# A minibinder at the loops and pocket of a Nudix hydrolase domain

An arginine stood out on the target, a Nudix hydrolase domain-containing protein from Nostocaceae. It followed a proline and a tyrosine in a loop, near a pocket lined with glutamates. All structures and binding changes described here came from computation, not measurement.

Target sequence: MSTQPIIKKAIAYVTNKDELMVFTHTDFPDAGVQVPAGTVEESEEPSEAVLREVYEESGVKGVCIIELLGIYQYNMTPYRNEIQERYVYHLELTQSTPSTWRHWEIHSSTSKNPIAFDFYWVKLDSSNVALAGGQGYFLSKLVRKIKNSGSSTNA

Starting binder: SLKERAFAFVREARQREEFRKNPSRENLDRLVAEFLESQGLTAGGLSAAELKMIESIATIALFPR

Computed backbone of the complex, before any changes:
């Protein structure tokens, strides 16, 4: 009987008002537009993992978790023989960032050529937000949530 | 096809701890090189589009969260 391991992942929808933090890989743009994400470690809760991954990948510490938007499964075939159980969190920015910035992955015993990420912000109510790897599963939920909250904030 | 063989190779290679736990540019380059060697190919024997396709497949296998 063939089995695919189930791997827990945390995914971060980091917002600043109506904008979403996204990135591309500096040297490999064909990987597409993504949000911070990563594997939940054995002794780690998904909420801890999502904060750690935002910091490791973007360098941003000034965020707070608003809520868990949901959990879904994503089959990584044909790229990997695994099913990902993805925990998707809404986070808000609490300290300013540049409009664009480059960040290098943090590794303790690292290679001489670390992977670089180019970060920027995109409008959430734009139909142009297409996330790679199925990461956008809960984007429509986030958009509705922000529209409902924001309908009275600009009065 | 070359694309199908690349997918099969990266799925199998991804089971190795070095590719699963320690994604890096060095490990990406090694994965691509191992695939080409397994196929009896060199980068110079491929079109730019073929090489980019292989690199993209390896990138997605190793680095997307």
């Amino acid at each position: 009987m063939s089995t695919q391991p189930i791997i827990k992942k945390a995914i971060a929808y980091v917002t600043n008002k109506d904008e979403l933090m996204v990135f591309t890989h500096t040297d490999f743009p064909d990987a597409g537009v993504q949000v911070p994400a990563g594997t939940v470690e054995e002794s780690e809760e998904p909420s801890e993992a999502v904060l750690r991954e935002v910091y490791e990948e973007s360098g941003v510490k000034g965020v707070c978790i608003i809520e868990l938007l949901g959990i879904y499964q994503y089959n990584m075939t044909p790229y990997r023989n695994e099913i990902q159980e993805r925990y998707v969190y809404h986070l808000e920015l609490t300290q300013s960032t540049p409009s664009t910035w480059r960040h290098w992955e943090i590794h303790s015993s690292t290679s001489k050529n670390p992977i670089a990420f180019d970060f920027y912000w995109v409008k959430l109510d734009s139909s142009n937000v297409a996330l790679a790897g199925g990461q956008g599963y809960f984007l429509s939920k986030l958009v509705r949530k922000i529209k409902n909250s924001g309908s009275s904030t600009n009065a | 096809s070359l694309k199908e063989r690349a997918f099969a190779f990266v799925r199998e290679a991804r089971q190795r701890e070095e590719f699963r736990k320690n994604p890096s540019r060095e490990n990406l380059d090694r994965l691509v090189a191992e695939f080409l060697e397994s196929q009896g190919l060199t980068a110079g024997g491929l079109s730019a589009a073929e090489l980019k396709m292989i690199e993209s497949i390896a990138t997605i296998a190793l680095f997307p969260r």

Each mutant of this 65-residue binder was compared with its parent, the best design up to that point. Mutations came in groups, so no outcome could be assigned to one alone.

## The loop around target R80 and its surroundings

The first mutant combined V10->R and R11->M in helix 1 with S56->D in helix 4. Binder V10 had grazed target Y79, and S56 target D30, while R11 lay against target P78 and R80 and hydrogen-bonded to the P78 backbone. Computed binding went down sharply. No reliable pose emerged, but losing the hydrogen bond or placing an acid beside target D30 may have contributed.

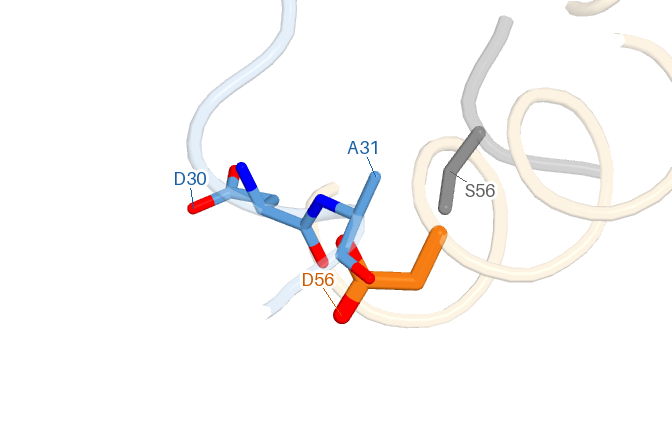
Binder S56->D beside target D30 and A31, with the old side chain gray, the new one orange and target residues blue. Throughout, dashed lines are the polar contacts of just the one model drawn; the description keeps to bonds found in a majority of the models.

E26->R in helix 3 came with I60->F and A61->Q in helix 4. Binder E26 had hydrogen-bonded to target S111 and the backbone of K112 and N113. Binder I60 and A61 had rested on target Y79, with the A61 backbone bonded to target R80. The mutant came out far behind in the prediction. Its placement was uncertain; perhaps the larger side chains fitted poorly against the tyrosine.

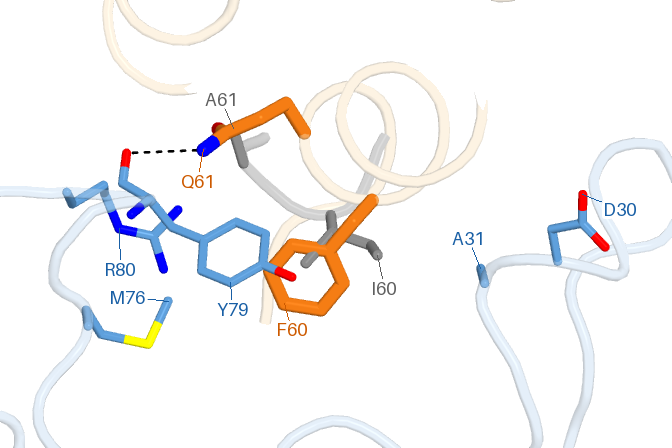
Binder I60->F and A61->Q with target D30, A31, M76, Y79 and R80.

Next were F7->Y, I57->L and, at the binder's C-terminus, R65->I. F7 had touched target P78 and Y79, I57 had touched Y79 too, and R65 had met target A37 and formed salt bridges with target E57 and E105. The predicted effect was strongly negative. No dependable structure was available to explain it, though isoleucine seemed a poor match for an acidic pocket.

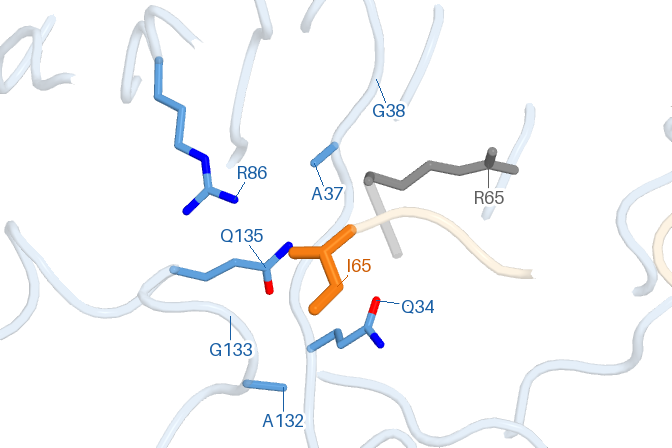
Binder R65->I among target Q34, A37, R86 and G133.

V10->Y, R25->F and I60->N replaced two binder residues near target Y79 and, at 25 in helix 3, an arginine that skimmed target D27, F28, N113 and I115. This mutant was far inferior by the score. It could not be placed with confidence, but polar asparagine plausibly covered the tyrosine ring less well than isoleucine.

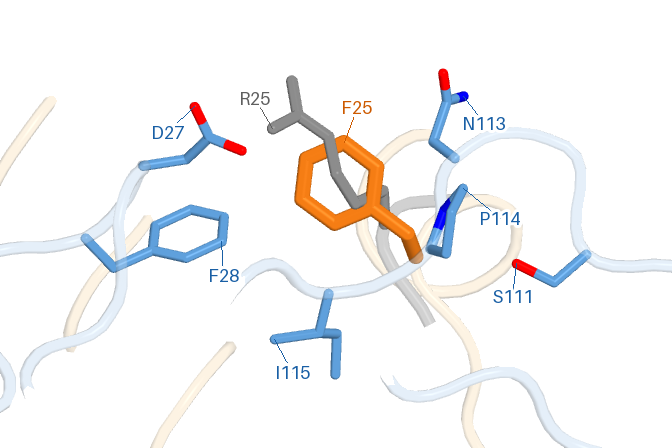
Binder R25->F near target D27, F28, N113 and I115.

## The edge at target F28 and D30

R14->Y, R25->Y and L28->I followed. Binder R14 had pressed against the like charge of target R80, R25 had made only glancing contacts, and L28 had leaned on target F28. Computed binding was essentially unchanged, and the parent stayed. Binder Y14 hydrogen-bonded to target R80, Y25 bonded to target D27 and the A116 backbone, and I28 kept its packing. Losses in the binder's tail, including the salt bridge to target E105, may have offset these gains.

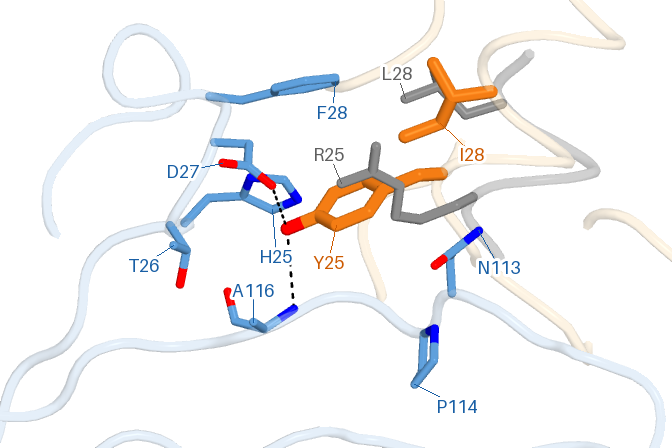
Binder R25->Y and L28->I with target D27, F28, N113 and A116.

R25->M and S56->H altered lightly engaged positions, while T59->W replaced a helix 4 threonine seated on target F28 and A31. The mutant came out behind in the prediction. Binder M25 met target D27, H56 met target F28, and W59 additionally reached target H25. However, binder L28 left target F28, and the tail lost bonds to target R80 and E105, suggesting that the added bulk shifted the binder.

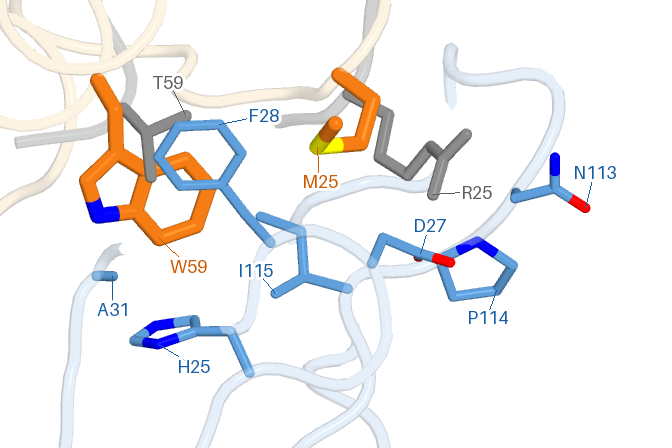
Binder T59->W and R25->M beside target H25, D27, F28 and A31.

Q15->E, S56->K and P64->Q were tried together. Q15 in helix 1 had lacked a steady partner, S56 had brushed target D30, and P64 in the tail had bonded through its backbone to target R80. Computed binding went up greatly, and this mutant became the parent. Binder E15 just reached target N81, and K56 settled against target D30. Q64 kept the backbone bond, touched target M76 and hydrogen-bonded to the target G133 backbone. A positive charge near the aspartate and a tail freed from proline's ring could both have helped.

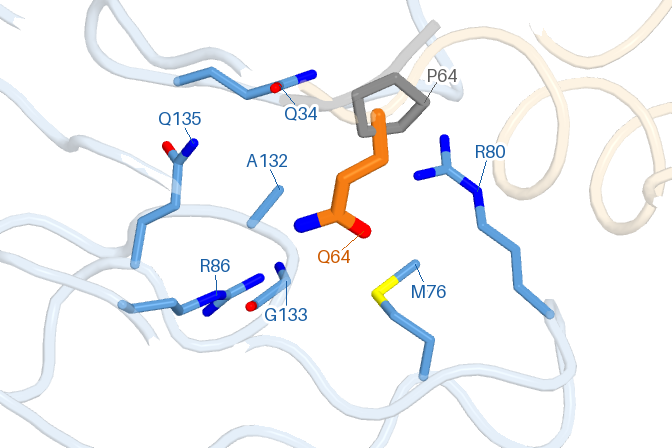
Binder P64->Q with target Q34, M76, R80 and G133.

## The tail pocket and the helix 1 face

The new parent received F7->L, S24->T and R65->Y. Binder F7 had covered target P78 and Y79, and loop residue S24 had grazed target F28 and I115. R65 had lain along target F23, H25, Q34 and A37, pairing with the pocket glutamates. The result was much inferior by the score. L7 kept its partners and T24 remained peripheral, but Y65 moved to target M76, A132 and G133, and binder Q64 lost its bond to G133. That rearrangement probably contributed.

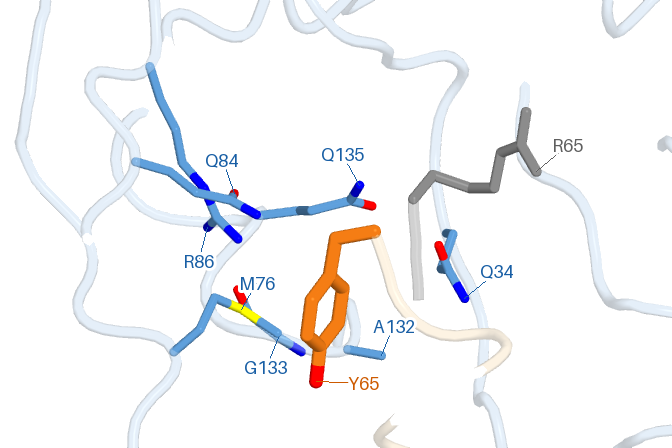
Binder R65->Y near target Q34, M76, A132 and G133.

R14->K, A61->E and R65->M changed residues that had faced target R80, Y79 and the pocket glutamates, respectively. Computed binding dropped steeply. The model found no convincing arrangement, leaving crowding at binder position 61 and an oily side chain in the acidic pocket as possibilities only.

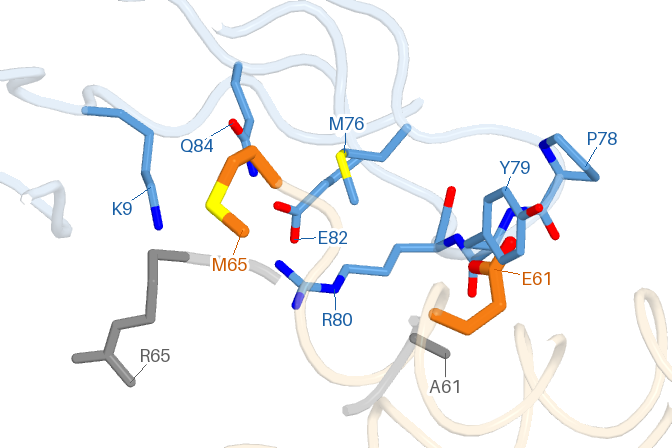
Binder R65->M and A61->E, laid onto the parent's pose, with target K9, Y79, R80 and Q84.

F7->H, R14->M and L62->M came next. Binder F7 had sat on target P78 and Y79, R14 had lain against target R80, and L62 in helix 4 had scarcely reached that arginine. The mutant came out ahead in the prediction and became the parent. H7 and M14 retained the old packing partners, M62 had no lasting contact, and the binder F63 backbone switched its bond from target H25 to Q34. Relief of repulsion with target R80 was plausible, although the earlier mutant containing Y14 had removed the same charge without a net gain.

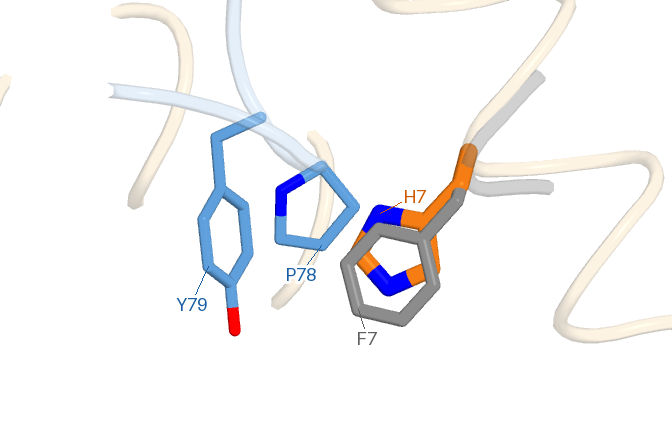
Binder F7->H against target P78 and Y79.

P23->L, A61->W and Q64->L were made on this parent. Binder loop residue P23 had touched target H107, A61 had nestled against target Y79, and Q64 had bonded to target R80 and the A31 backbone. The predicted effect was heavily negative. No trustworthy pose resulted; tryptophan in a space that had held alanine was a reasonable suspect.

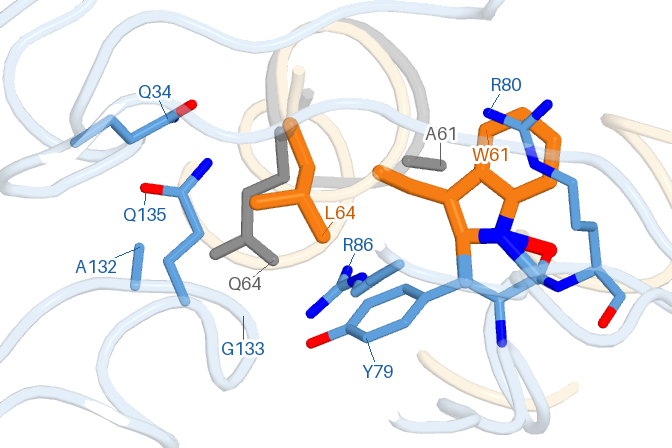
Binder Q64->L and A61->W with target Q34, Y79, R80 and G133.

P23->I, R25->K and K56->E involved binder residues resting on target H107, F28 and D30, respectively, with R25 also bonded to the target D27 backbone. Computed binding went down. I23 lost the histidine contact, K25 lost the hydrogen bond, and E56 put a negative charge beside target D30. Repulsion there may have added to the cost, despite a salt bridge from binder K52 to the same aspartate.

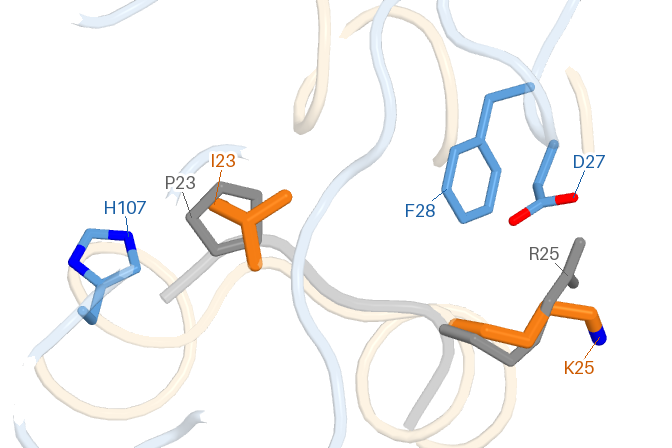
Binder R25->K and P23->I near target D27, F28 and H107.

R11->K, Q64->N and R65->G each shortened a side chain. Binder R11 had bonded to the target P78 backbone, Q64 to the target A31 backbone, and R65 to the pocket glutamates. The mutant was about level by the score and was not kept. K11 lay along target P78 to N81, and N64 added a bond to target Q34. G65 had no salt bridges, but its backbone bonded to target K9, R80 and Q84. A flexible terminus may thus have compensated for the missing arginine.

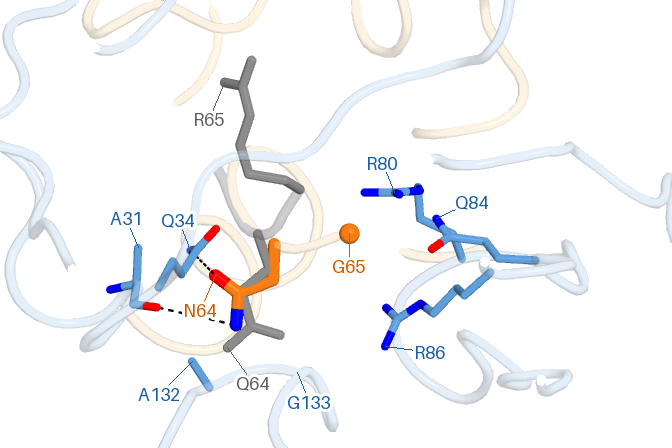
Binder R65->G and Q64->N with target A31, Q34, R80 and Q84.

## The rim from target P78 to E82

R11->L, M14->E and T59->H followed. Binder R11 had engaged target P78, R80 and N81, M14 had touched target R80, and T59 had rested on target D30 and A31. This mutant fell far behind in the prediction. E14 gained a salt bridge to target R80, but L11 lacked the bond to target P78, and H59 lay on target H25 and F28. Binder E15, R25 and K56 also lost contacts, so the scattered losses apparently outweighed the new charge pair.

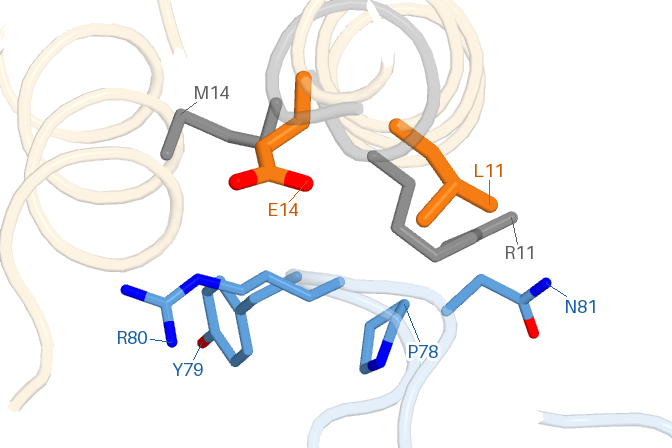
Binder R11->L and M14->E along target P78, Y79, R80 and N81.

R11->K, E15->D and Q64->F replaced side chains that had hydrogen-bonded to target P78, N81 and A31, respectively. Computed binding hardly moved, so the parent was retained. K11 again lined the target loop, D15 only grazed target N81, and F64 spread over target A31, M76, A132 and G133. That packing, with a new salt bridge from binder R20 to target E82, may have balanced the lost hydrogen bonds.

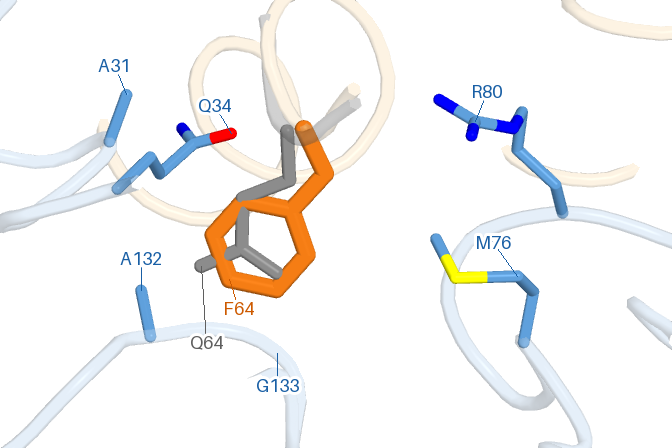
Binder Q64->F among target A31, M76, A132 and G133.

E26->R, A61->Q and R65->A altered residues that had contacted target N113, Y79 and the acidic pocket, respectively. The mutant was greatly inferior by the score. R26 found no steady partner, Q61 traded packing on target Y79 for a bond to its backbone, and A65 lost the salt bridges. Binder M14 and E15 also lost their contacts with the target loop. Glutamine may have displaced that loop's other partners, and alanine perhaps lacked glycine's freedom to compensate.

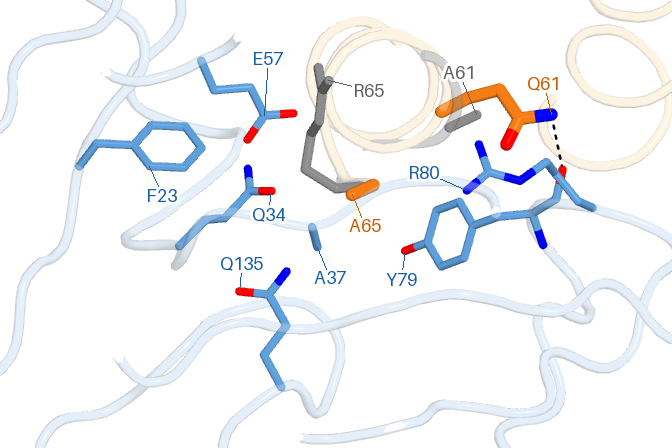
Binder R65->A and A61->Q with target A37, E57, Y79 and R80.

E15->Y, I60->M and A61->W replaced the glutamate bonded to target N81 and the pair seated on target Y79. The predicted effect was large and negative. Y15 lay on target R80 and E82, M60 only skimmed target D30 and A31, and W61 moved to target Y74 and M76. Binder H7 lost its packing and R11 its bond to target P78, consistent with bulk on helix 4 prying the binder off the loop.

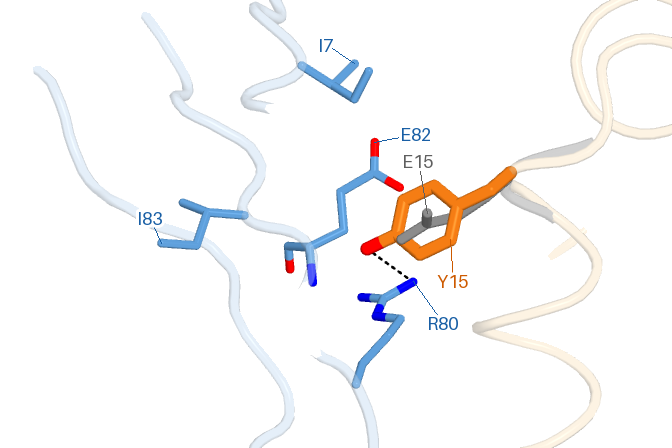
Binder E15->Y, with the parent laid onto the new pose, near target I7, R80, E82 and I83.

## The whole interface

The best design carried Q15->E, S56->K and P64->Q together with F7->H, R14->M and L62->M. It was far superior to the start by the score, and its interface was predicted with confidence.

Final binder: SLKERAHAFVREAMEREEFRKNPSRENLDRLVAEFLESQGLTAGGLSAAELKMIEKIATIAMFQR

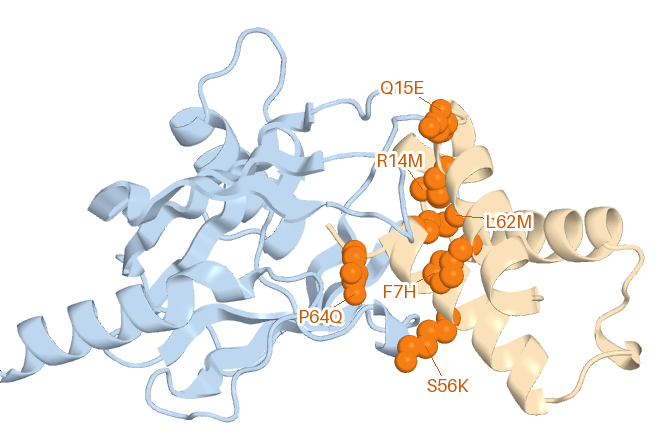
The final complex, with the target pale blue, the binder pale orange and side chains that differ from the start as orange spheres.

Within the limits of grouped mutations, the predictions favored a close fit around target P78, Y79 and R80. Binder I60 and A61 supplied a branched hydrophobic side chain and a very small one, and every mutant that changed either fell far behind. On helix 1, the favored set was histidine at 7, arginine or lysine at 11, uncharged methionine at 14 and an acid at 15.

Along target F28 and D30, the predictions preferred lysine at binder position 56 and compact threonine at 59, with binder R25, L28 and F63 covering the phenylalanine. In the tail, glutamine, asparagine and phenylalanine all appeared workable at 64, each keeping the backbone bond to target R80. Arginine at 65 suited target E57 and E105, and glycine was the only replacement found in a mutant that held level. The predictions argued against acids at 56, bulk at 59 or 61, and hydrophobic replacements at 11 or 65.